Biochemist: A phenylalanine on a loop near the target's N-terminus catches my eye. The target is a thioesterase domain-containing protein from Lichtheimia, and the binder is a nanobody, numbered sequentially rather than by an antibody scheme.

Target: MNHNTGNIPFFANSQGSMNPSCGIVGMQILPDVAIKYPQLKDRIQRMNTYEQTHGPFWDGGILSNLTLIDAMPNKVVWEFRIEKRHCNHMGKMHGGCMVTVLDIASSFALLTYTGRSHWKSLGVSTDINANYMRGMNAGQTARFECRVQRCGKNMANLYTEVLDEGGRVCYAGSHTKFSTDPKL

Starting nanobody: EVQLQASGGGFVQPGGSLRLSCAASGATSSNYIMGWFRQAPGKEREFVSAITVSAFSRHYYADSVKGRFTISRDNSKNTVYLQMNSLRAEDTATYYCAWRRISVTSTGFQYWGQGTQVTVSS

Predicted structure:
């Protein structure tokens, strides 16, 4: 599987032209992560396109604030930029918003799973549990560290810690998913 | 539109040090990548180093400069530095600062500075 891990072609681009390209609204991913894990890039693109063509959906208001900044076996790391529209009347990120972000962000960890079970889709949620330990404000950026605890044929267990910029754990949550893939 | 101002080039003996600076101005997004490329006469432009300008920065280096060069940024997030230590003759080049948005599409760097000359010679 791994055979060219040290090559970062997007930084070798010598086309120093002045014309910028337009960005795509929605979730984003760092270029080196997209090269290393193209399946993460592909899923982000499909979800962004679906929101653009068939949206807006309930969680569409958080997509453009999510950037996938790192990935490794069984783990993805996201940034989420908190804006006032994500906050409750106390100026803190709404608990429902945090859970919505956790739901979306943690599901992508399945695309880095290295075991024998390979889901074609990200399945559906059967359980989400959240612990709210320290509120975060508009203007802060949260780091969602999402890992696969286990992934079997039918069920997956995901765990997420959400850190502030100082590295303190502000939220944490578990997420259980059920596969919707056709069985053989 | 982003404008880039690079500075800090010069002449230095082998083993010496220089620090390059690049200031970004204009309509910048909240998160982006800034980097350094270099081009020696008769050679293609090559990647040197890059940094994500975001809350959780990542640092990138070409193999040829790892351990000798350090990229960093100031607290304002508008200026990027390249500390170049243990300079060698092969580091002689025009160094270009570059800027790109973070995007799901791989489009390369959109904005470039005019370059600053680094010459490493006895």
């Amino acid at each position: 599987m791994n055979h060219n891990t040290g090559n970062i072609p997007f930084f070798a681009n010598s086309q120093g032209s002045m014309n910028p390209s337009c960005g795509i609204v929605g979730m984003q991913i760092l270029p080196d992560v997209a090269i290393k894990y193209p399946q993460l890039k592909d899923r982000i693109q499909r979800m962004n396109t679906y929101e653009q063509t068939h949206g807006p959906f309930w969680d569409g208001g958080i997509l453009s604030n999510l950037t996938l900044i790192d990935a490794m076996p069984n783990k993805v790391v996201w940034e989420f930029r908190i804006e006032k529209r994500h906050c409750n009347h106390m100026g803190k990120m709404h608990g429902g918003c945090m859970v919505t972000v956790l739901d979306i962000a943690s599901s992508f960890a399945l695309l880095t799973y290295t075991g024998r079970s390979h889901w074609k889709s990200l399945g559906v949620s059967t359980d989400i549990n959240a612990n709210y330990m320290r509120g975060m404000n508009a203007g802060q950026t949260a780091r969602f560290e999402c890992r696969v605890q286990r992934c079997g044929k039918n069920m997956a267990n995901l765990y997420t810690e959400v850190l502030d910029e100082g590295g303190r754990v502000c939220y944490a949550g578990s997420h259980t998913k059920f596969s919707t893939d056709p069985k053989l | 539109e982003v404008q880039l101002q690079a500075s800090g080039g010069g002449f230095v003996q082998p083993g010496g040090s220089l620090r390059l600076s690049c200031a970004a101005s204009g309509a910048t997004s909240s998160n982006y990548i800034m980097g350094w490329f270099r081009q020696a006469p008769g050679k293609e432009r090559e990647f040197v180093s890059a940094i994500t300008v975001s809350a959780f920065s990542r640092h990138y280096y070409a193999d040829s400069v790892k351990g000798r060069f350090t990229i960093s940024r100031d607290n304002s997030k508008n200026t990027v530095y390249l500390q170049m230590n243990s300079l060698r003759a092969e580091d002689t080049a025009t160094y270009y600062c570059a800027w790109r948005r973070i995007s799901v599409t791989s489009t390369g760097f959109q904005y470039w500075g005019q370059g600053t000359q680094v010459t490493v010679s006895s």

Structural biologist: That is the target's Phe11, which lies against the nanobody's framework and Phe109 of CDR3. All structures here are computed, and each substitution's effect is inferred from prediction rather than measured.

Biochemist: Each mutant is built on the incumbent, the best design so far. Does Ile102Leu, in CDR3, hold the target more firmly than the starting design?

Structural biologist: No, far less firmly, by prediction. Leucine keeps isoleucine's contact with target Leu30 and adds Gln28, but binder Val104 loses its backbone hydrogen bond to Gln28 and its contact with Ile29. The altered branching may displace the loop.

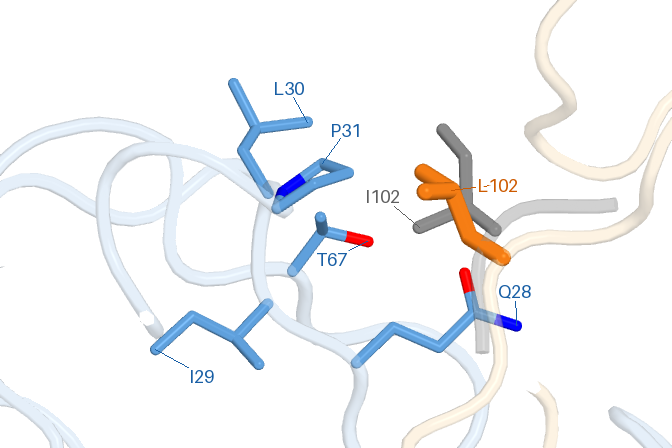
Ile102Leu near target Gln28 and Leu30, with the old side chain gray, the new one orange and target residues blue. Only one of the repeated predictions is pictured each time, with dashes for its possible hydrogen bonds; the text follows the consensus of the predictions, so the two can differ.

Biochemist: Is binding better or worse with Ser30Asp in CDR1 plus Ser103Pro in CDR3?

Structural biologist: Predicted to be far worse, with no reliable pose. Ser30 hydrogen-bonds to target Arg81, and Ser103 grazes Gln28. Proline could strain the loop, but the two effects cannot be separated.

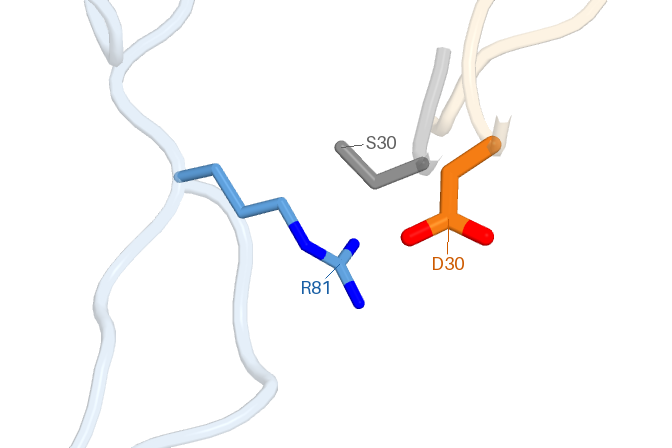
Ser30Asp beside target Arg81.

Biochemist: True or false: Ala55Met, in CDR2, costs binding.

Structural biologist: True, the predicted loss is large, and the placement becomes uncertain. Alanine nestles against target Thr141 and Glu165, where methionine probably lacks room.

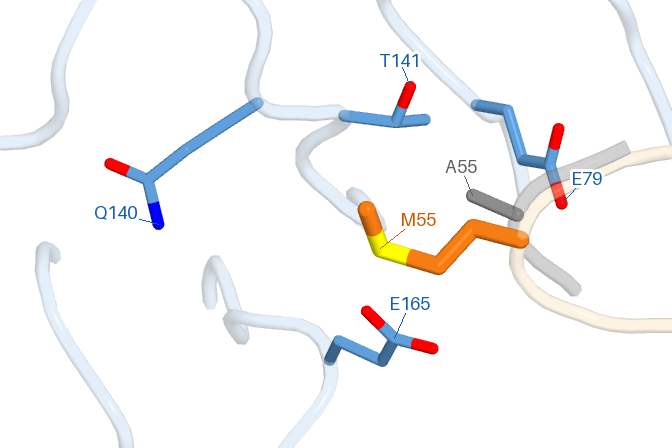
Ala55Met near target Thr141 and Glu165.

Biochemist: Does neighboring Phe56Ile make a stronger binder or a weaker one?

Structural biologist: A much weaker one, as modelled, without a dependable pose. Phenylalanine lies among target Ile69, Glu79, Thr141, Ala142, Arg143, Asp164 and Glu165. A shorter, branched side chain presumably cannot cover that surface as the flat ring does.

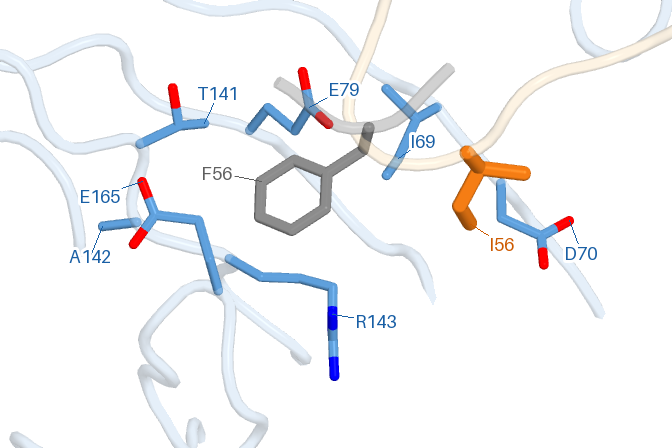
Phe56Ile among target Ile69, Glu79 and Arg143.

Biochemist: I'm curious whether Ala55Ser gives a firmer hold.

Structural biologist: No, the predicted hold is less firm. Serine touches the same target residues, Thr141 and Glu165, so the contacts don't explain it. Its hydroxyl may lose water without finding a partner.

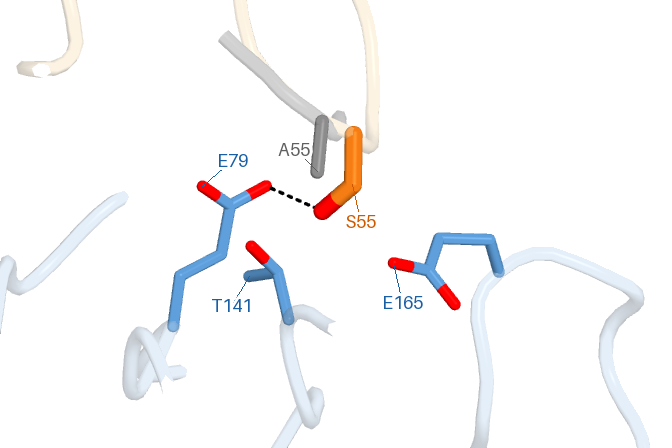
Ala55Ser beside target Thr141 and Glu165.

Biochemist: Tell me whether Ser103Leu with Ser106Asp, both in CDR3, binds better or worse.

Structural biologist: Far worse in the prediction, which settles on no convincing arrangement. Ser103 only brushes target Gln28 and Ser106 has no steady partner, so lost contacts explain little. Either added bulk or added charge could be responsible.

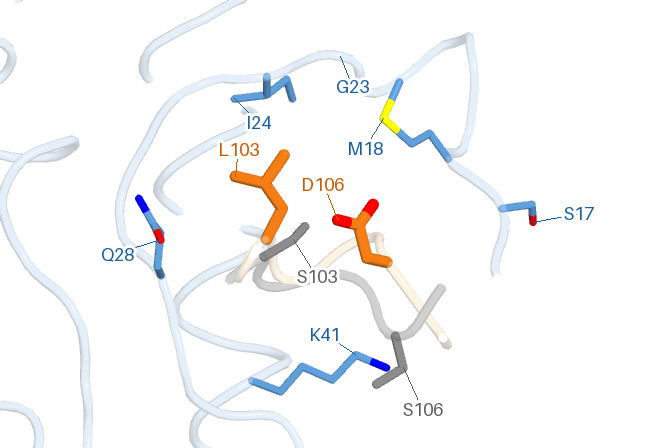
Ser103Leu and Ser106Asp, with target Met18, Gln28 and Lys41.

Biochemist: True or false: Thr52Tyr, in CDR2, sacrifices binding.

Structural biologist: False, it gains predicted binding and becomes the incumbent. Threonine touches only target Leu30. Tyrosine keeps that, reaches Ile69 and Glu79, and hydrogen-bonds to Glu79. A ring tipped with a hydroxyl seems to suit a greasy patch bordered by an acid.

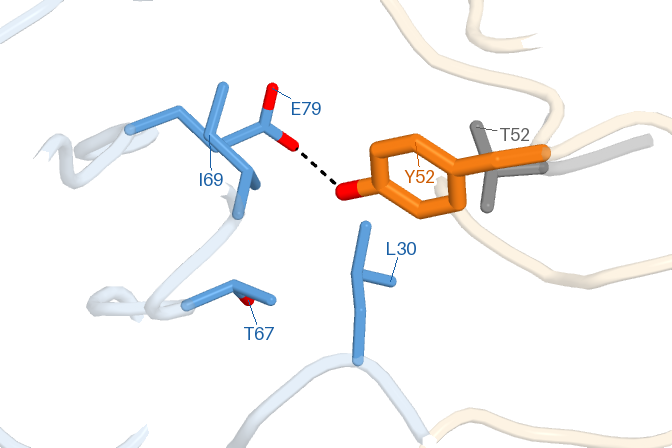
Thr52Tyr with target Leu30, Ile69 and Glu79.

Biochemist: With Tyr52 in place, is Ile33Ala in CDR1 stronger or weaker?

Structural biologist: Much weaker, by computation. Isoleucine bridges target Phe11 and Pro31, whereas alanine makes no lasting contact. The pose shifts and binder Tyr52 loses Ile69 and Glu79, suggesting that this hydrophobic bulk also steadies the neighboring contacts.

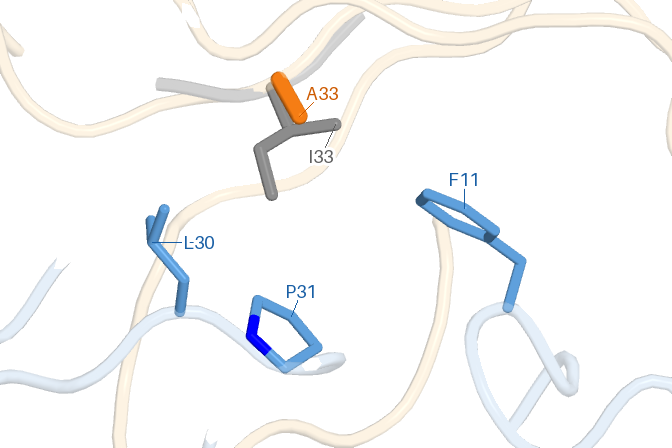
Ile33Ala near target Phe11 and Pro31.

Biochemist: Does Thr107Ile, in CDR3, leave the target more firmly bound?

Structural biologist: No, about as firmly, in the model, so threonine stays. It skims target Phe10 and Ala12, while isoleucine skims Ser17. Elsewhere, the framework gains contact with target Ser14, and binder Asn31 loses a hydrogen bond to Thr67. The position looks peripheral.

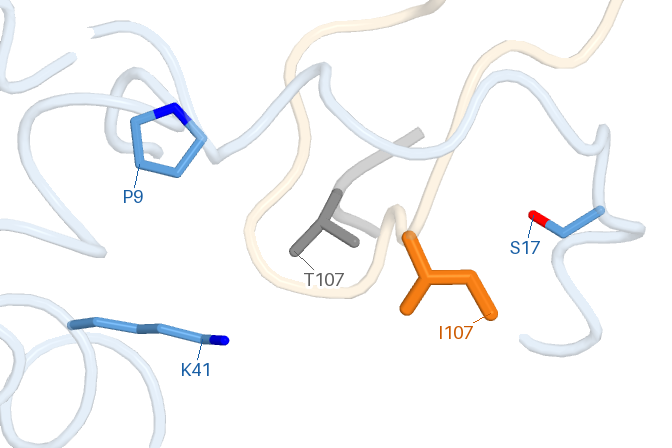
Thr107Ile with target Pro9, Ser17 and Lys41.

Biochemist: And Phe109Asn, better or worse?

Structural biologist: Predicted binding is far worse. The ring's contact with target Phe11 gives way to a faint touch on Ser21. The pose moves, and binder Phe47, Ala50 and Tyr60 all lose Phe11. A small polar amide apparently cannot complete that hydrophobic enclosure.

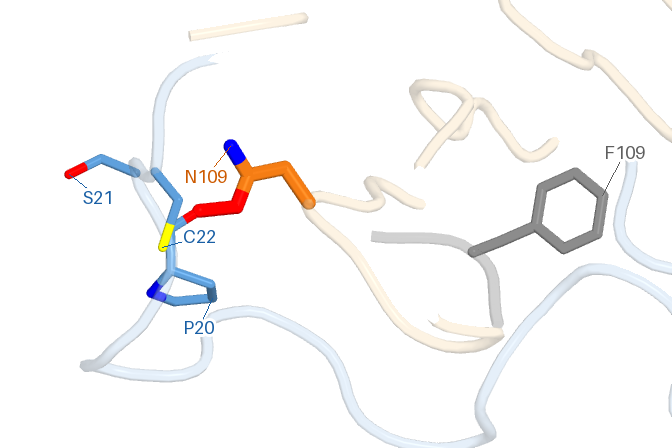
Phe109Asn near target Pro20, Ser21 and Cys22, with the old binder laid onto the new pose.

Biochemist: True or false: Asn31Arg, in CDR1, gives up binding.

Structural biologist: False, predicted binding improves, and this is the new incumbent. Asparagine hydrogen-bonds only to target Thr67. Arginine retains that bond, lies along Gln28, and adds bonds to the backbone of Gly26, Ser64 and Leu66. Its long reach and multiple donors probably suit those backbone carbonyls.

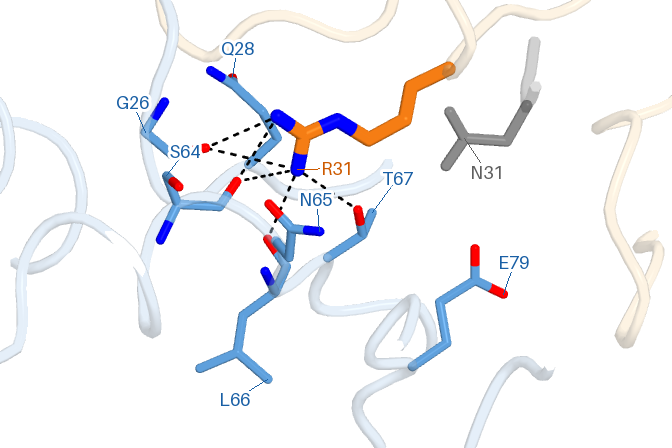
Asn31Arg among target Gly26, Gln28, Ser64, Leu66 and Thr67.

Biochemist: Carrying Arg31 and Tyr52, is a mutant with Arg58Lys in CDR2 and Ile102Leu stronger or weaker?

Structural biologist: Stronger, as predicted, so both join the incumbent. Lysine keeps arginine's salt bridge to target Asp32 and hydrogen bond to the Ile69 backbone, adding a salt bridge to Asp70 and contact with Leu30. Leu102 holds Leu30 and trades Pro31 for Gln28. Leucine alone fared badly in the starting design, so either lysine outweighs it or the new surroundings accommodate it.

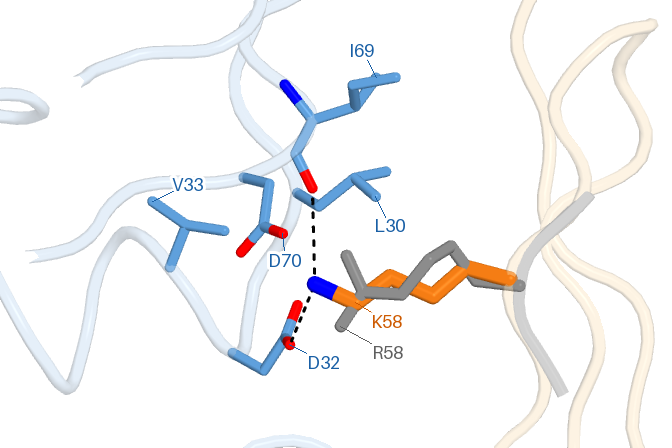
Arg58Lys with target Leu30, Asp32, Ile69 and Asp70.

Biochemist: Does Phe56His together with Lys58Phe grip more firmly?

Structural biologist: No, the computed grip is far less firm, and no trustworthy pose emerges. Histidine offers a smaller, more polar ring to target Thr141, Ala142, Arg143 and Glu165, while phenylalanine cannot form lysine's salt bridges to Asp32 and Asp70. Either could account for it.

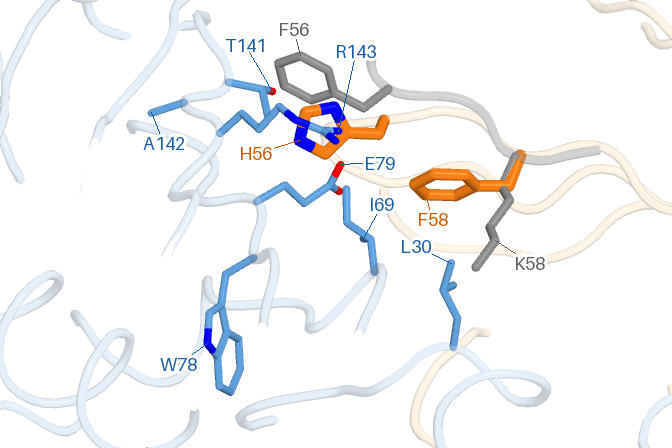
Phe56His and Lys58Phe near target Leu30, Ile69 and Arg143, with the mutant laid onto the earlier design's pose.

Biochemist: Is Thr105Val, in CDR3, better or worse?

Structural biologist: Neither; predicted binding looks about equal, and the incumbent stands. Swapping a hydroxyl for a methyl turns a glancing touch on target Gln45 into a closer contact, apparently one of little value.

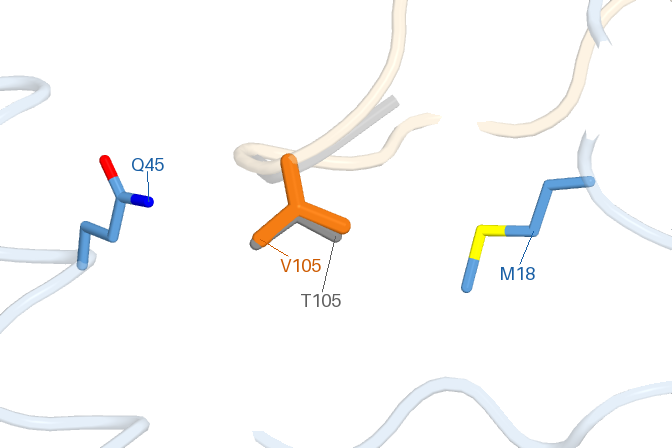
Thr105Val near target Met18 and Gln45.

Biochemist: True or false: Val104Ile with Phe109His loses binding.

Structural biologist: True, by prediction. Ile104 keeps valine's backbone bond to target Gln28 and contacts with Lys41 and Gln45, adding Ile29 and Ile44. His109 leaves Phe11 for the target's Ser17 to Pro20 stretch, and in the shifted pose binder Phe47, Ala50 and Tyr60 lose Phe11 again. The resemblance to Phe109Asn points toward histidine, though neither substitution is isolated.

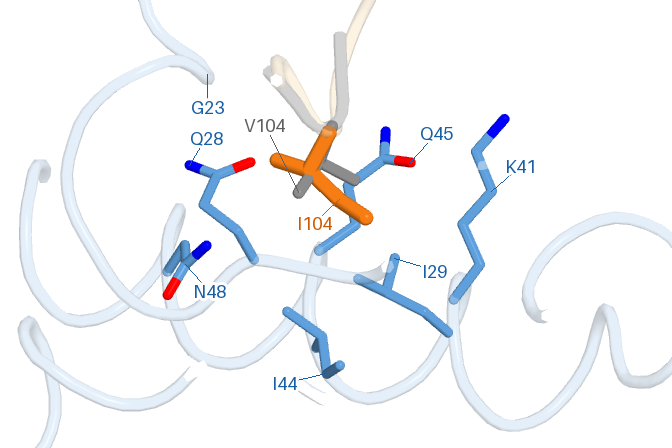
Val104Ile among target Gln28, Ile29, Lys41, Ile44 and Gln45.

Biochemist: Is the mutant with Ala55Asn and Phe56Glu stronger or weaker?

Structural biologist: Far weaker, as modelled, with the docking left unresolved. Asparagine enlarges the alanine touching target Glu165, and glutamate replaces the ring beside Arg143 with a charge that nearby Glu79 and Glu165 may repel. Both positions are sensitive individually, so I can't apportion blame.

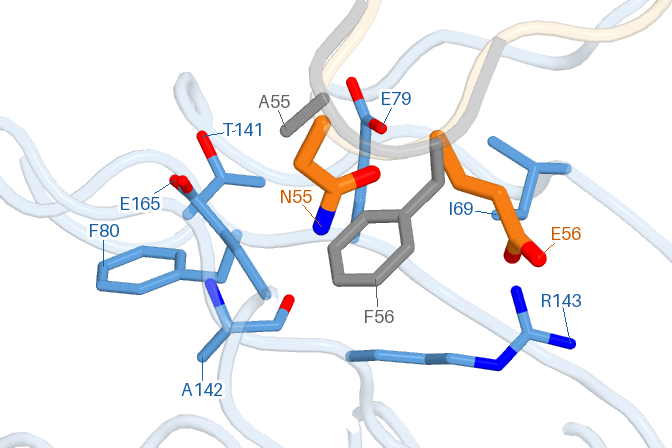
Ala55Asn and Phe56Glu near target Glu79, Arg143 and Glu165, with the mutant laid onto the earlier design's pose.

Biochemist: Which design comes out best overall?

Structural biologist: The one carrying Asn31Arg, Thr52Tyr, Arg58Lys and Ile102Leu. It is predicted to bind far better than the start, with a confidently modelled interface.

Final nanobody: EVQLQASGGGFVQPGGSLRLSCAASGATSSRYIMGWFRQAPGKEREFVSAIYVSAFSKHYYADSVKGRFTISRDNSKNTVYLQMNSLRAEDTATYYCAWRRLSVTSTGFQYWGQGTQVTVSS

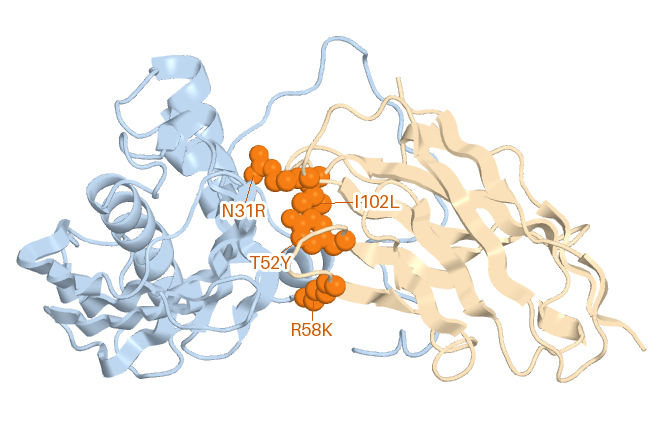
The whole final complex, target pale blue and binder pale orange, with side chains that differ from the start as orange spheres.

Biochemist: So what does this target want from a binder?

Structural biologist: The predictions favor hydrophobic cover for its Phe11, supplied by binder Ile33, Phe47, Ala50, Tyr60 and Phe109. In CDR2 they favor tyrosine at 52 to reach target Glu79, alanine at 55, phenylalanine at 56 against Thr141 to Arg143, and a positive charge at 58 facing Asp32 and Asp70. Arginine at 31 suits the target backbone around Gly26, Ser64 and Leu66.

In CDR3, the favored design keeps an aliphatic residue at 102 against target Leu30, with leucine succeeding only in combination, and Val104's backbone bond to Gln28. Positions 105 and 107 tolerate the hydrophobic swaps tried, without gain. The predictions argue against shrinking 33, enlarging 55, replacing Phe56 or making 109 polar, and they counsel caution at Ser103, where both mutants, each with a second substitution, fare badly.